Reading a minibinder's interface with ribosomal protein uS8c

The target is small ribosomal subunit protein uS8c: MVNDTIADMLTGIRNANLAKHKVARVKATKITRCLANVLKEEGLIQNFEEIENNLQNELLISLKYKGKKRQPIITALKRISKPGLRGYANHKELPRVLGGLGIAILSTSSGIMTDQTARHKGCGGEVLCYIW

The starting binder has 80 residues: VNRYERKRLNRMAENLRDLRAELRAIRASGDRSARARARVAALKAEIERTKGLVLERLKKYLEDNPEDVAFARRVLRQLQ

Structure prediction before any mutation:
């Protein structure tokens, strides 16, 4: 039983980065597609595509690295809101990750977006994760 | 070209502008409560920390992209 698809996605990305893989494979759901799109728009991943599978569609996430040592662009991923312990923030209390070096991704009534976008729109929401 | 690093620096500069705006709003409101004073102190600390992070990252960015002086000047203006 999968209790936290977002946490599974973050773990999959983290493990793939540690192993220096070119792609991470995660479950394709509405929320993971939205998260992947935010990651792509923020430049944290190269791209993603959905692969059909009889059992469960998957997203192939193309990871980014830089430098001679192939350091992952994504340094860390932290799950904030989880089943049984949701983390909500109003638009005045939206988190900043390392002064803006990273991002917080929120689920708002207007969709999945970053802390910066939510602040400018004046909406709050559930803080899903931090990524830096 | 370090497109991701420019995005990082722009995010940090925008956050700095937002923090300064919040500080100005609290001061303009005249709120002298303990909660407001604590928030002002926290904002001041965060502003200084963010300025330091921006300067550190901007120096590193220019080492890798010395030709991008126009972007660097735009970021520096936002620190003031």
């Amino acid at each position: 039983m999968v209790n936290d698809t977002i946490a599974d996605m973050l773990t999959g990305i983290r493990n793939a980065n540690l192993a220096k893989h070119k792609v991470a494979r995660v479950k394709a759901t509405k929320i993971t597609r939205c998260l992947a799109n935010v990651l792509k728009e923020e430049g944290l991943i190269q791209n993603f595509e959905e692969i059909e599978n009889n059992l469960q569609n998957e997203l192939l996430i193309s990871l980014k690295y830089k430098g001679k040592k192939r350091q992952p662009i994504i340094t860390a991923l932290k799950r904030i809101s989880k089943p049984g312990l949701r983390g909500y923030a109003n638009h005045k209390e939206l988190p900043r990750v390392l002064g803006g070096l990273g991002i917080a991704i929120l689920s708002t009534s207007s969709g999945i977006m970053t802390d910066q976008t939510a602040r400018h729109k004046g909406c709050g929401g559930e803080v899903l994760c931090y990524i830096w | 070209v370090n497109r991701y690093e420019r995005k990082r620096l722009n995010r940090m500069a925008e956050n700095l502008r937002d923090l300064r705006a919040e500080l100005r709003a609290i001061r303009a409101s005249g709120d002298r409560s303990a909660r407001a004073r604590a928030r002002v102190a926290a904002l001041k600390a965060e502003i200084e920390r963010t300025k330091g992070l921006v300067l550190e990252r901007l120096k590193k960015y220019l080492e890798d992209n010395p030709e991008d002086v126009a972007f660097a000047r735009r970021v520096l203006r936002q620190l003031q």

The site centres on a glycine-rich target loop running from Arg96 to Gly102. Around it lie the target's Glu42, hydrophobic Leu44, Ile73 and Ile103, basic Lys64 and Lys66, and a helix bearing Asp115, Gln116 and Arg119. The binder approaches mainly with helix 1, assisted by helix 2.

All structures and binding effects here are computed, and none has been measured. Each trial mutates the parent, meaning the best design so far, and is compared with it.

1. What does R11Q+E14Q, removing two charges from helix 1, do? Result: The variant ranks lower. In the parent, binder Arg11 forms a salt bridge with target Glu42 and hydrogen bonds to the backbone of target Gly100 and Leu101, while binder Glu14 bonds to target Gln116. The variant cannot be placed reliably. Losing this network is a plausible cause, though the two mutations are not separated.

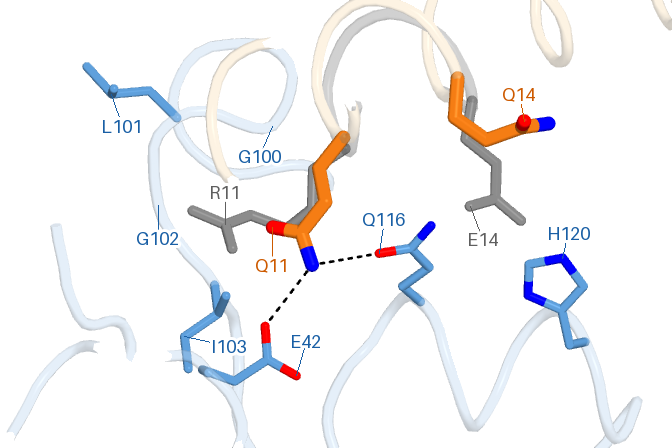
R11Q+E14Q, with old side chains in gray, new ones in orange, and target residues including Glu42, Leu101 and Gln116 in blue. These views use one predicted model apiece and draw its polar contacts as dashes; a bond that most other predictions lack is treated as absent in the text.

2. Does Y4W, a larger ring early in helix 1, matter? Result: Predicted affinity is about the same. Binder Tyr4 rests against target Gly43, Leu44 and Ile73, and tryptophan also reaches target Glu42, Gly102 and Ile103. The wider footprint brings no clear benefit here, so the parent stays.

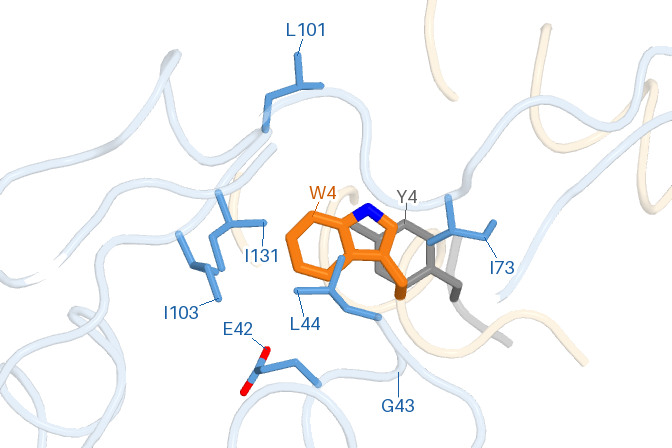
Y4W beside target Gly43, Leu44, Ile73 and Ile103.

3. How does R8S+E46T, one mutation in each helix, fare? Result: The predicted effect is negative. Binder Arg8 lies against target Leu101, close to the like charge of target Lys66, whereas binder Glu46 has no lasting target contact. No dependable binding mode emerges. The long arginine may be worth more than its repulsion costs, but E46T could also contribute.

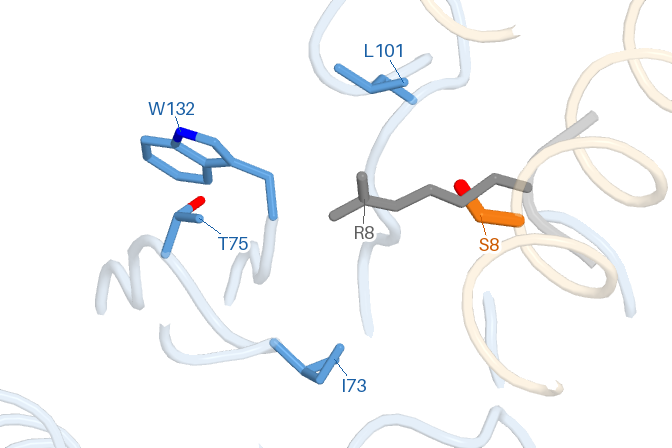
R8S with target Ile73, Leu101 and Trp132.

4. What follows from N15Y+R57Q, again spanning both helices? Result: The ranking is essentially unchanged. Binder Tyr15 still meets target Arg96 and Gly99 but lacks asparagine's hydrogen bond to the Gly99 backbone. Binder Gln57, like arginine, contacts target Leu101. A new salt bridge from binder Asp18 to target Arg96 may help offset the lost bond.

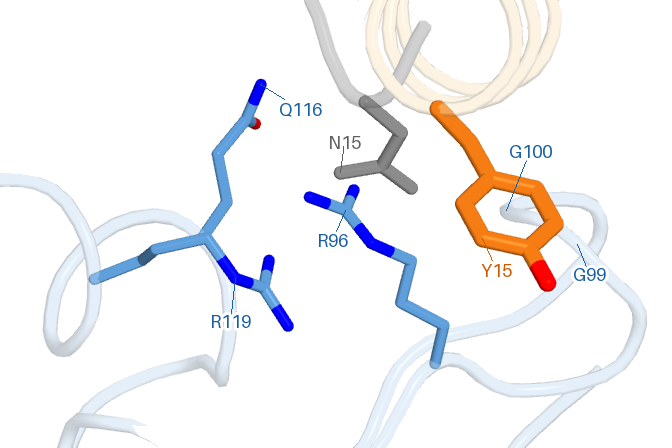
N15Y near target Arg96 and Gly99.

5. What about T50Q, a longer side chain in helix 2? Result: Predicted affinity decreases. Binder Thr50 only grazes target Gly99, and with glutamine the binder's placement becomes uncertain. Crowding near the loop is possible, but so slight a contact does not establish the cause.

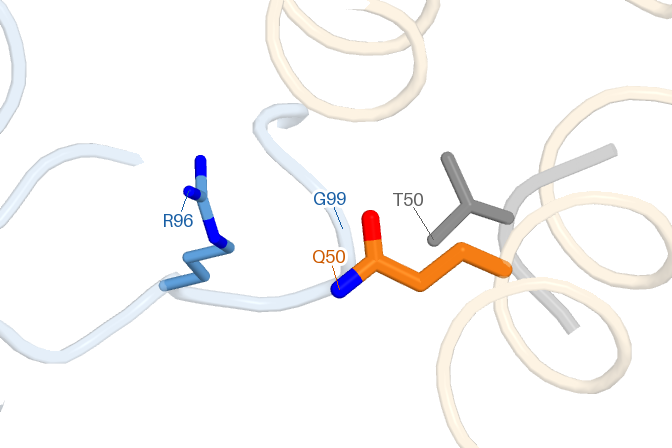
T50Q with target Arg96 and Gly99.

6. How does R11M, a flexible nonpolar replacement in helix 1, compare? Result: It ranks lower than the parent. Methionine cannot supply arginine's salt bridge to target Glu42 or its hydrogen bonds to the loop, and no convincing complex is modelled. This single mutation suggests that position 11 needs polar interactions as well as bulk.

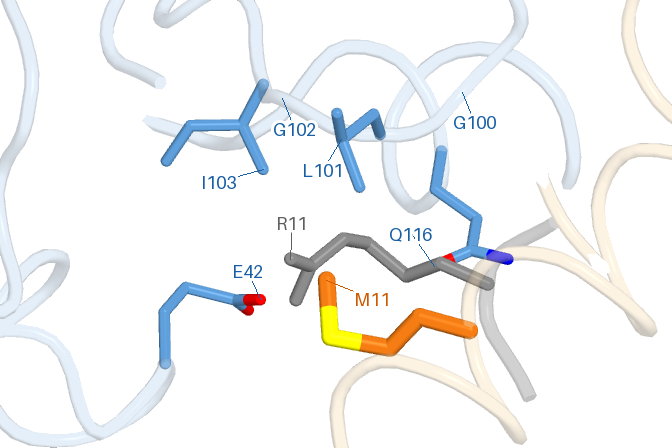
R11M among target Glu42, Gly100, Leu101 and Gln116.

7. Does E5Q, neutralizing an acid in helix 1, shift the prediction? Result: The predicted effect is neutral. Binder Glu5's salt bridge with target Lys66 fades to a glancing contact. Meanwhile, binder Arg11 gains a salt bridge to target Asp115 and a hydrogen bond to target Gln116, which may compensate.

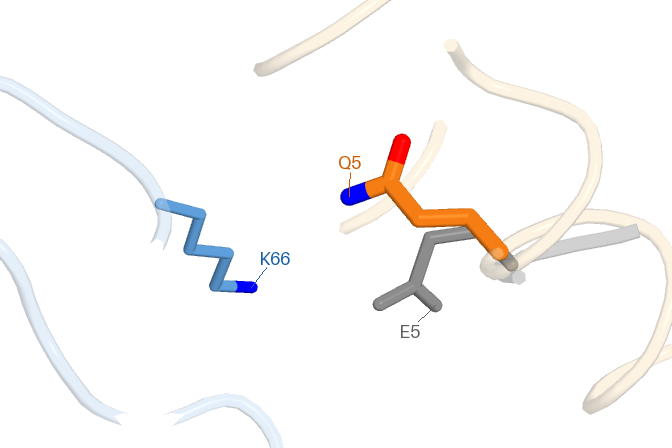
E5Q next to target Lys66.

8. And D18N, a similar neutralization farther along helix 1? Result: Predicted affinity is lower. Binder Asp18 sits just within reach of target Arg96 and Arg119, and the asparagine variant has no well-defined placement. Charges attract without close packing, so an acid probably suits this basic patch.

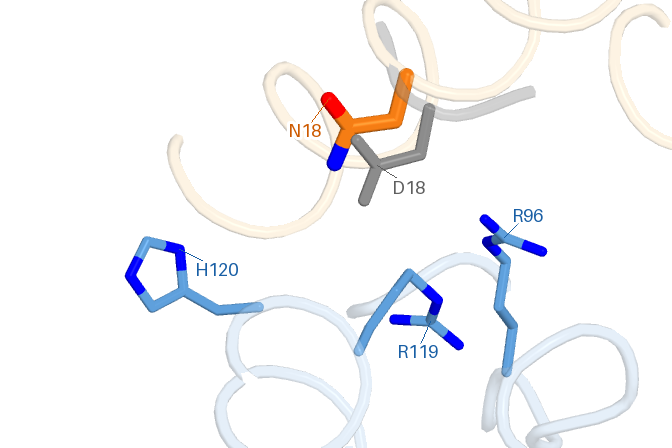
D18N with target Arg96, Arg119 and His120.

9. What happens when M12A shortens a side chain in the middle of helix 1? Result: Predicted affinity increases, and this variant becomes the parent. Binder Met12 lies across target Gly99, Gly100 and Leu101, and alanine retains the last two contacts. Binder Arg8 also gains a hydrogen bond to the backbone of target Ile73. A methyl group may let the helix settle more comfortably against the loop.

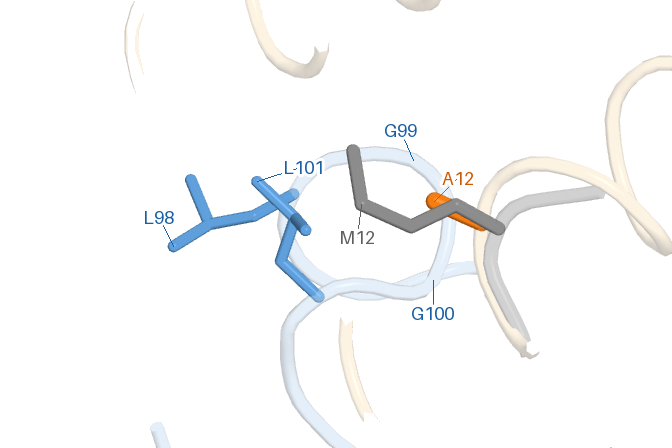
M12A against target Leu98, Gly99, Gly100 and Leu101.

10. What does V1D+Y4W do at the binder's N-terminal end? Result: The pair ranks far higher and is carried forward. Binder Val1, in a loop, touched target Lys66, whereas Asp1 forms a salt bridge with target Lys64. Binder Trp4 extends beyond target Gly43 and Ile73 to neighbours including Leu44, Ile103 and Trp132, and binder Arg3 bonds to the backbone of target Glu41. Y4W alone was neutral in trial 2, so the gain could reflect Asp1, the pairing, or tryptophan in the Ala12 background.

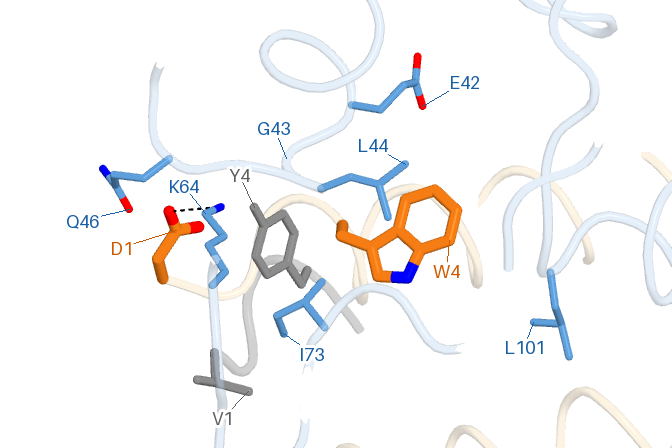
V1D+Y4W with target Leu44, Lys64 and Ile73.

11. How does R11Y+T50V, changing both helices, turn out? Result: The predicted effect is positive, and both mutations join the parent. Binder Tyr11 hydrogen bonds to target Arg96, Asp115 and Arg119. Binder Arg8 takes over the former Arg11 links to target Glu42 and the backbone of Gly100 and Gly102. Binder Val50, like threonine, only skims target Gly99. Tyrosine's hydroxyl, which methionine lacks, may make this handover worthwhile, though neither mutation is tested alone.

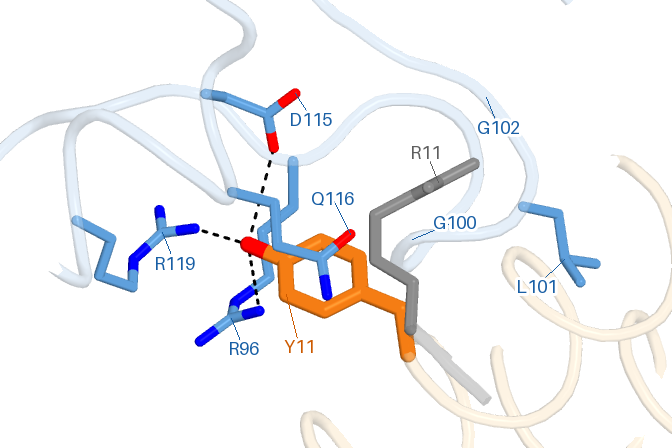
R11Y among target Arg96, Asp115, Gln116 and Arg119.

12. What comes of W4H, a smaller, more polar ring in helix 1? Result: Predicted affinity holds roughly steady, and the parent keeps Trp4. Histidine gives up contacts with target Leu44, Ile73, Ile103 and Trp132 but hydrogen bonds to the backbone of target Glu42. The polar contact may balance the lost hydrophobic coverage.

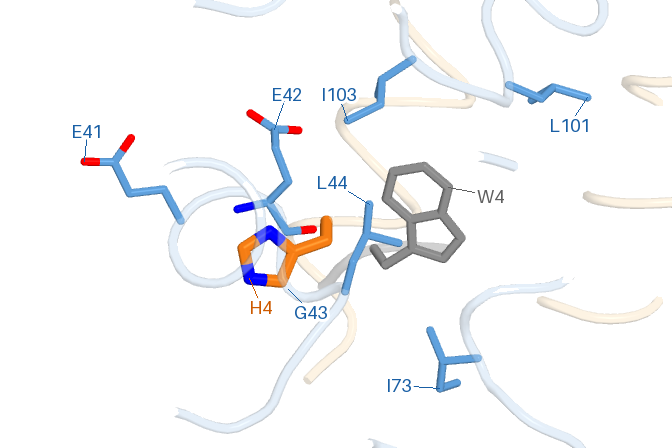
W4H beside target Glu42, Gly43 and Ile73.

13. Does L9F, adding a ring to helix 1, make a difference? Result: It ranks about level with the parent and is not kept. Either side chain merely brushes target Leu101, suggesting a peripheral position. Some contacts shift elsewhere, including loss of binder Arg8's salt bridge to target Glu42, without a clear net effect.

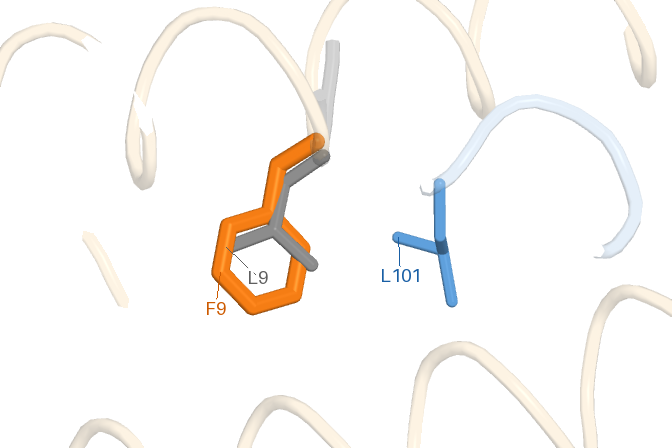
L9F near target Leu101.

14. What if N15Q lengthens a helix 1 amide by one carbon? Result: Predicted affinity decreases. Glutamine keeps the hydrogen bond to target Arg96 but loses the one to the backbone of target Gly99, and binder Tyr11 loses its bond to target Asp115. Since Tyr15 was tolerated without the Gly99 bond in trial 4, the cost may lie in disturbing the newer network around Tyr11.

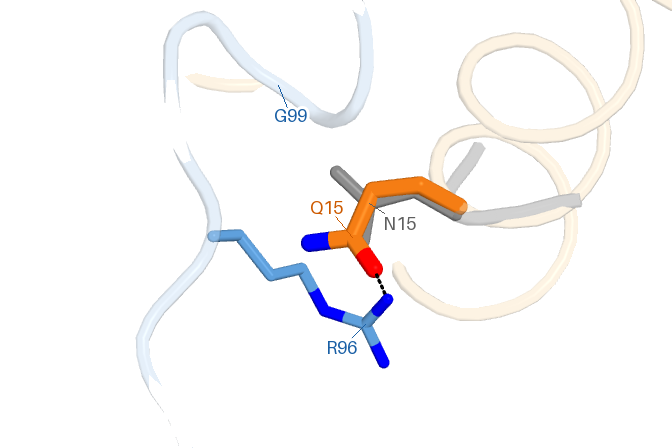
N15Q with target Arg96 and Gly99.

15. Where does R3Y+W4V, at the start of helix 1, land? Result: It ranks far lower. Binder Tyr3 loses arginine's bond to the backbone of target Glu41, and binder Val4 reaches only target Glu42 and Gly43. Binder Arg8 also loses its salt bridge and its bonds to target Gly100 and Gly102. Unlike histidine, valine offers no side-chain hydrogen bond in return for lost packing, which may matter, but either mutation could be responsible.

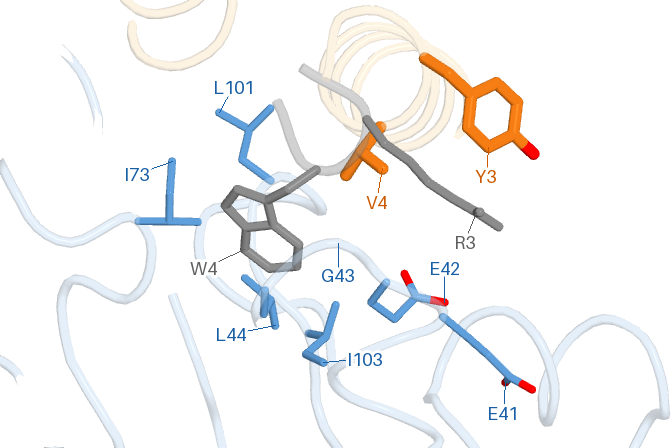
R3Y+W4V beside target Glu41, Glu42, Gly43 and Ile73.

16. What does E5W+L53Y, one new aromatic per helix, bring? Result: The predicted effect is negative. Binder Trp5, like the glutamate it replaces, makes only marginal contact. Binder Tyr53 keeps leucine's contact with target Leu98 and adds Leu101, while binder Trp4 loses target Gly102 and Trp132. Added bulk may shift the fit, though the contacts give no clear explanation.

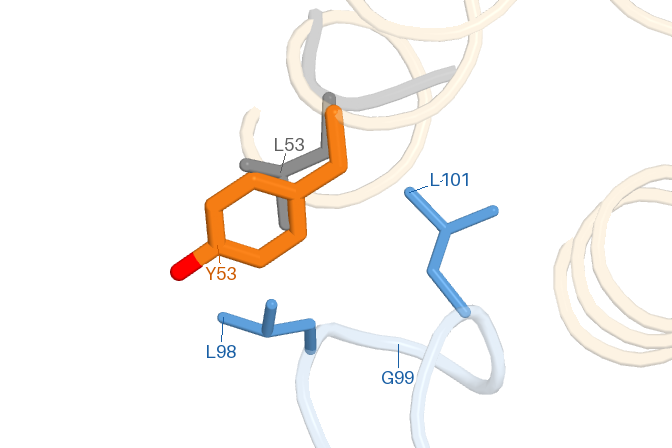
L53Y with target Leu98, Gly99 and Leu101.

17. How does A12H, a ring in the middle of helix 1, compare? Result: Predicted affinity is far lower. Binder Ala12 nestles against target Gly100 and Leu101, and the histidine variant yields no trustworthy arrangement. With alanine also outranking methionine, limited room is the likely reason.

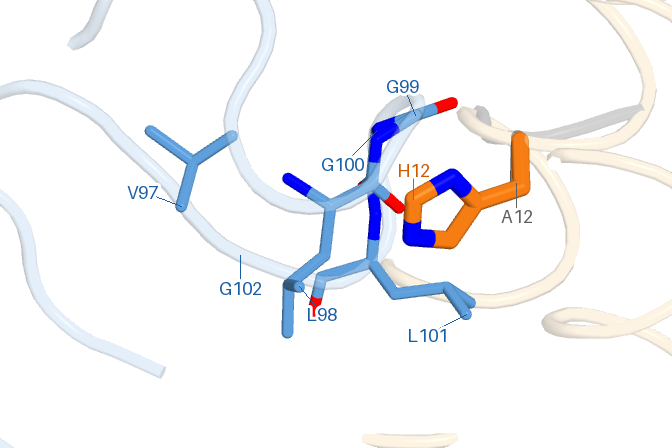
A12H laid onto the parent's pose, with target residues Val97 through Gly102.

The best design overall comes from trial 11 and carries V1D+Y4W+R11Y+M12A+T50V. It ranks far higher than the start, and its interface is predicted with confidence.

Its sequence is: DNRWERKRLNYAAENLRDLRAELRAIRASGDRSARARARVAALKAEIERVKGLVLERLKKYLEDNPEDVAFARRVLRQLQ

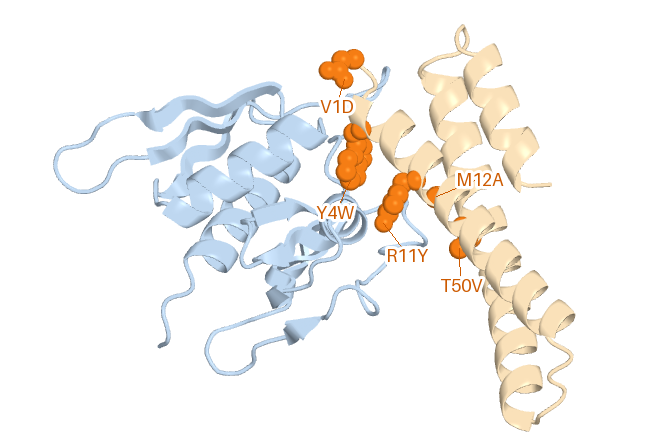
The whole final complex, with the target pale blue, the binder pale orange, and side chains that differ from the start as orange spheres.

For this target, the predictions favor an interface carried by binder helix 1. They favor a small residue at position 12 against the target's glycine-rich loop, and an arginine, at 8 in the best design, linking that loop's backbone to target Glu42. Alongside it, binder Tyr11, Asn15 and Asp18 offer hydrogen bonds and negative charge to the region around target Arg96. Near the N-terminus, the preferred combination is an acid at position 1 facing target Lys64 and a ring at 4, either tryptophan or histidine. Binder Leu53 and Arg57 add support against target Leu98 and Leu101.

The predictions disfavor bulk at binder position 12, methionine at 11, glutamine at 15 or 50, and loss of the charge at 18. Short side chains at 4 and 8 also look unfavorable, though that evidence comes only from paired mutations.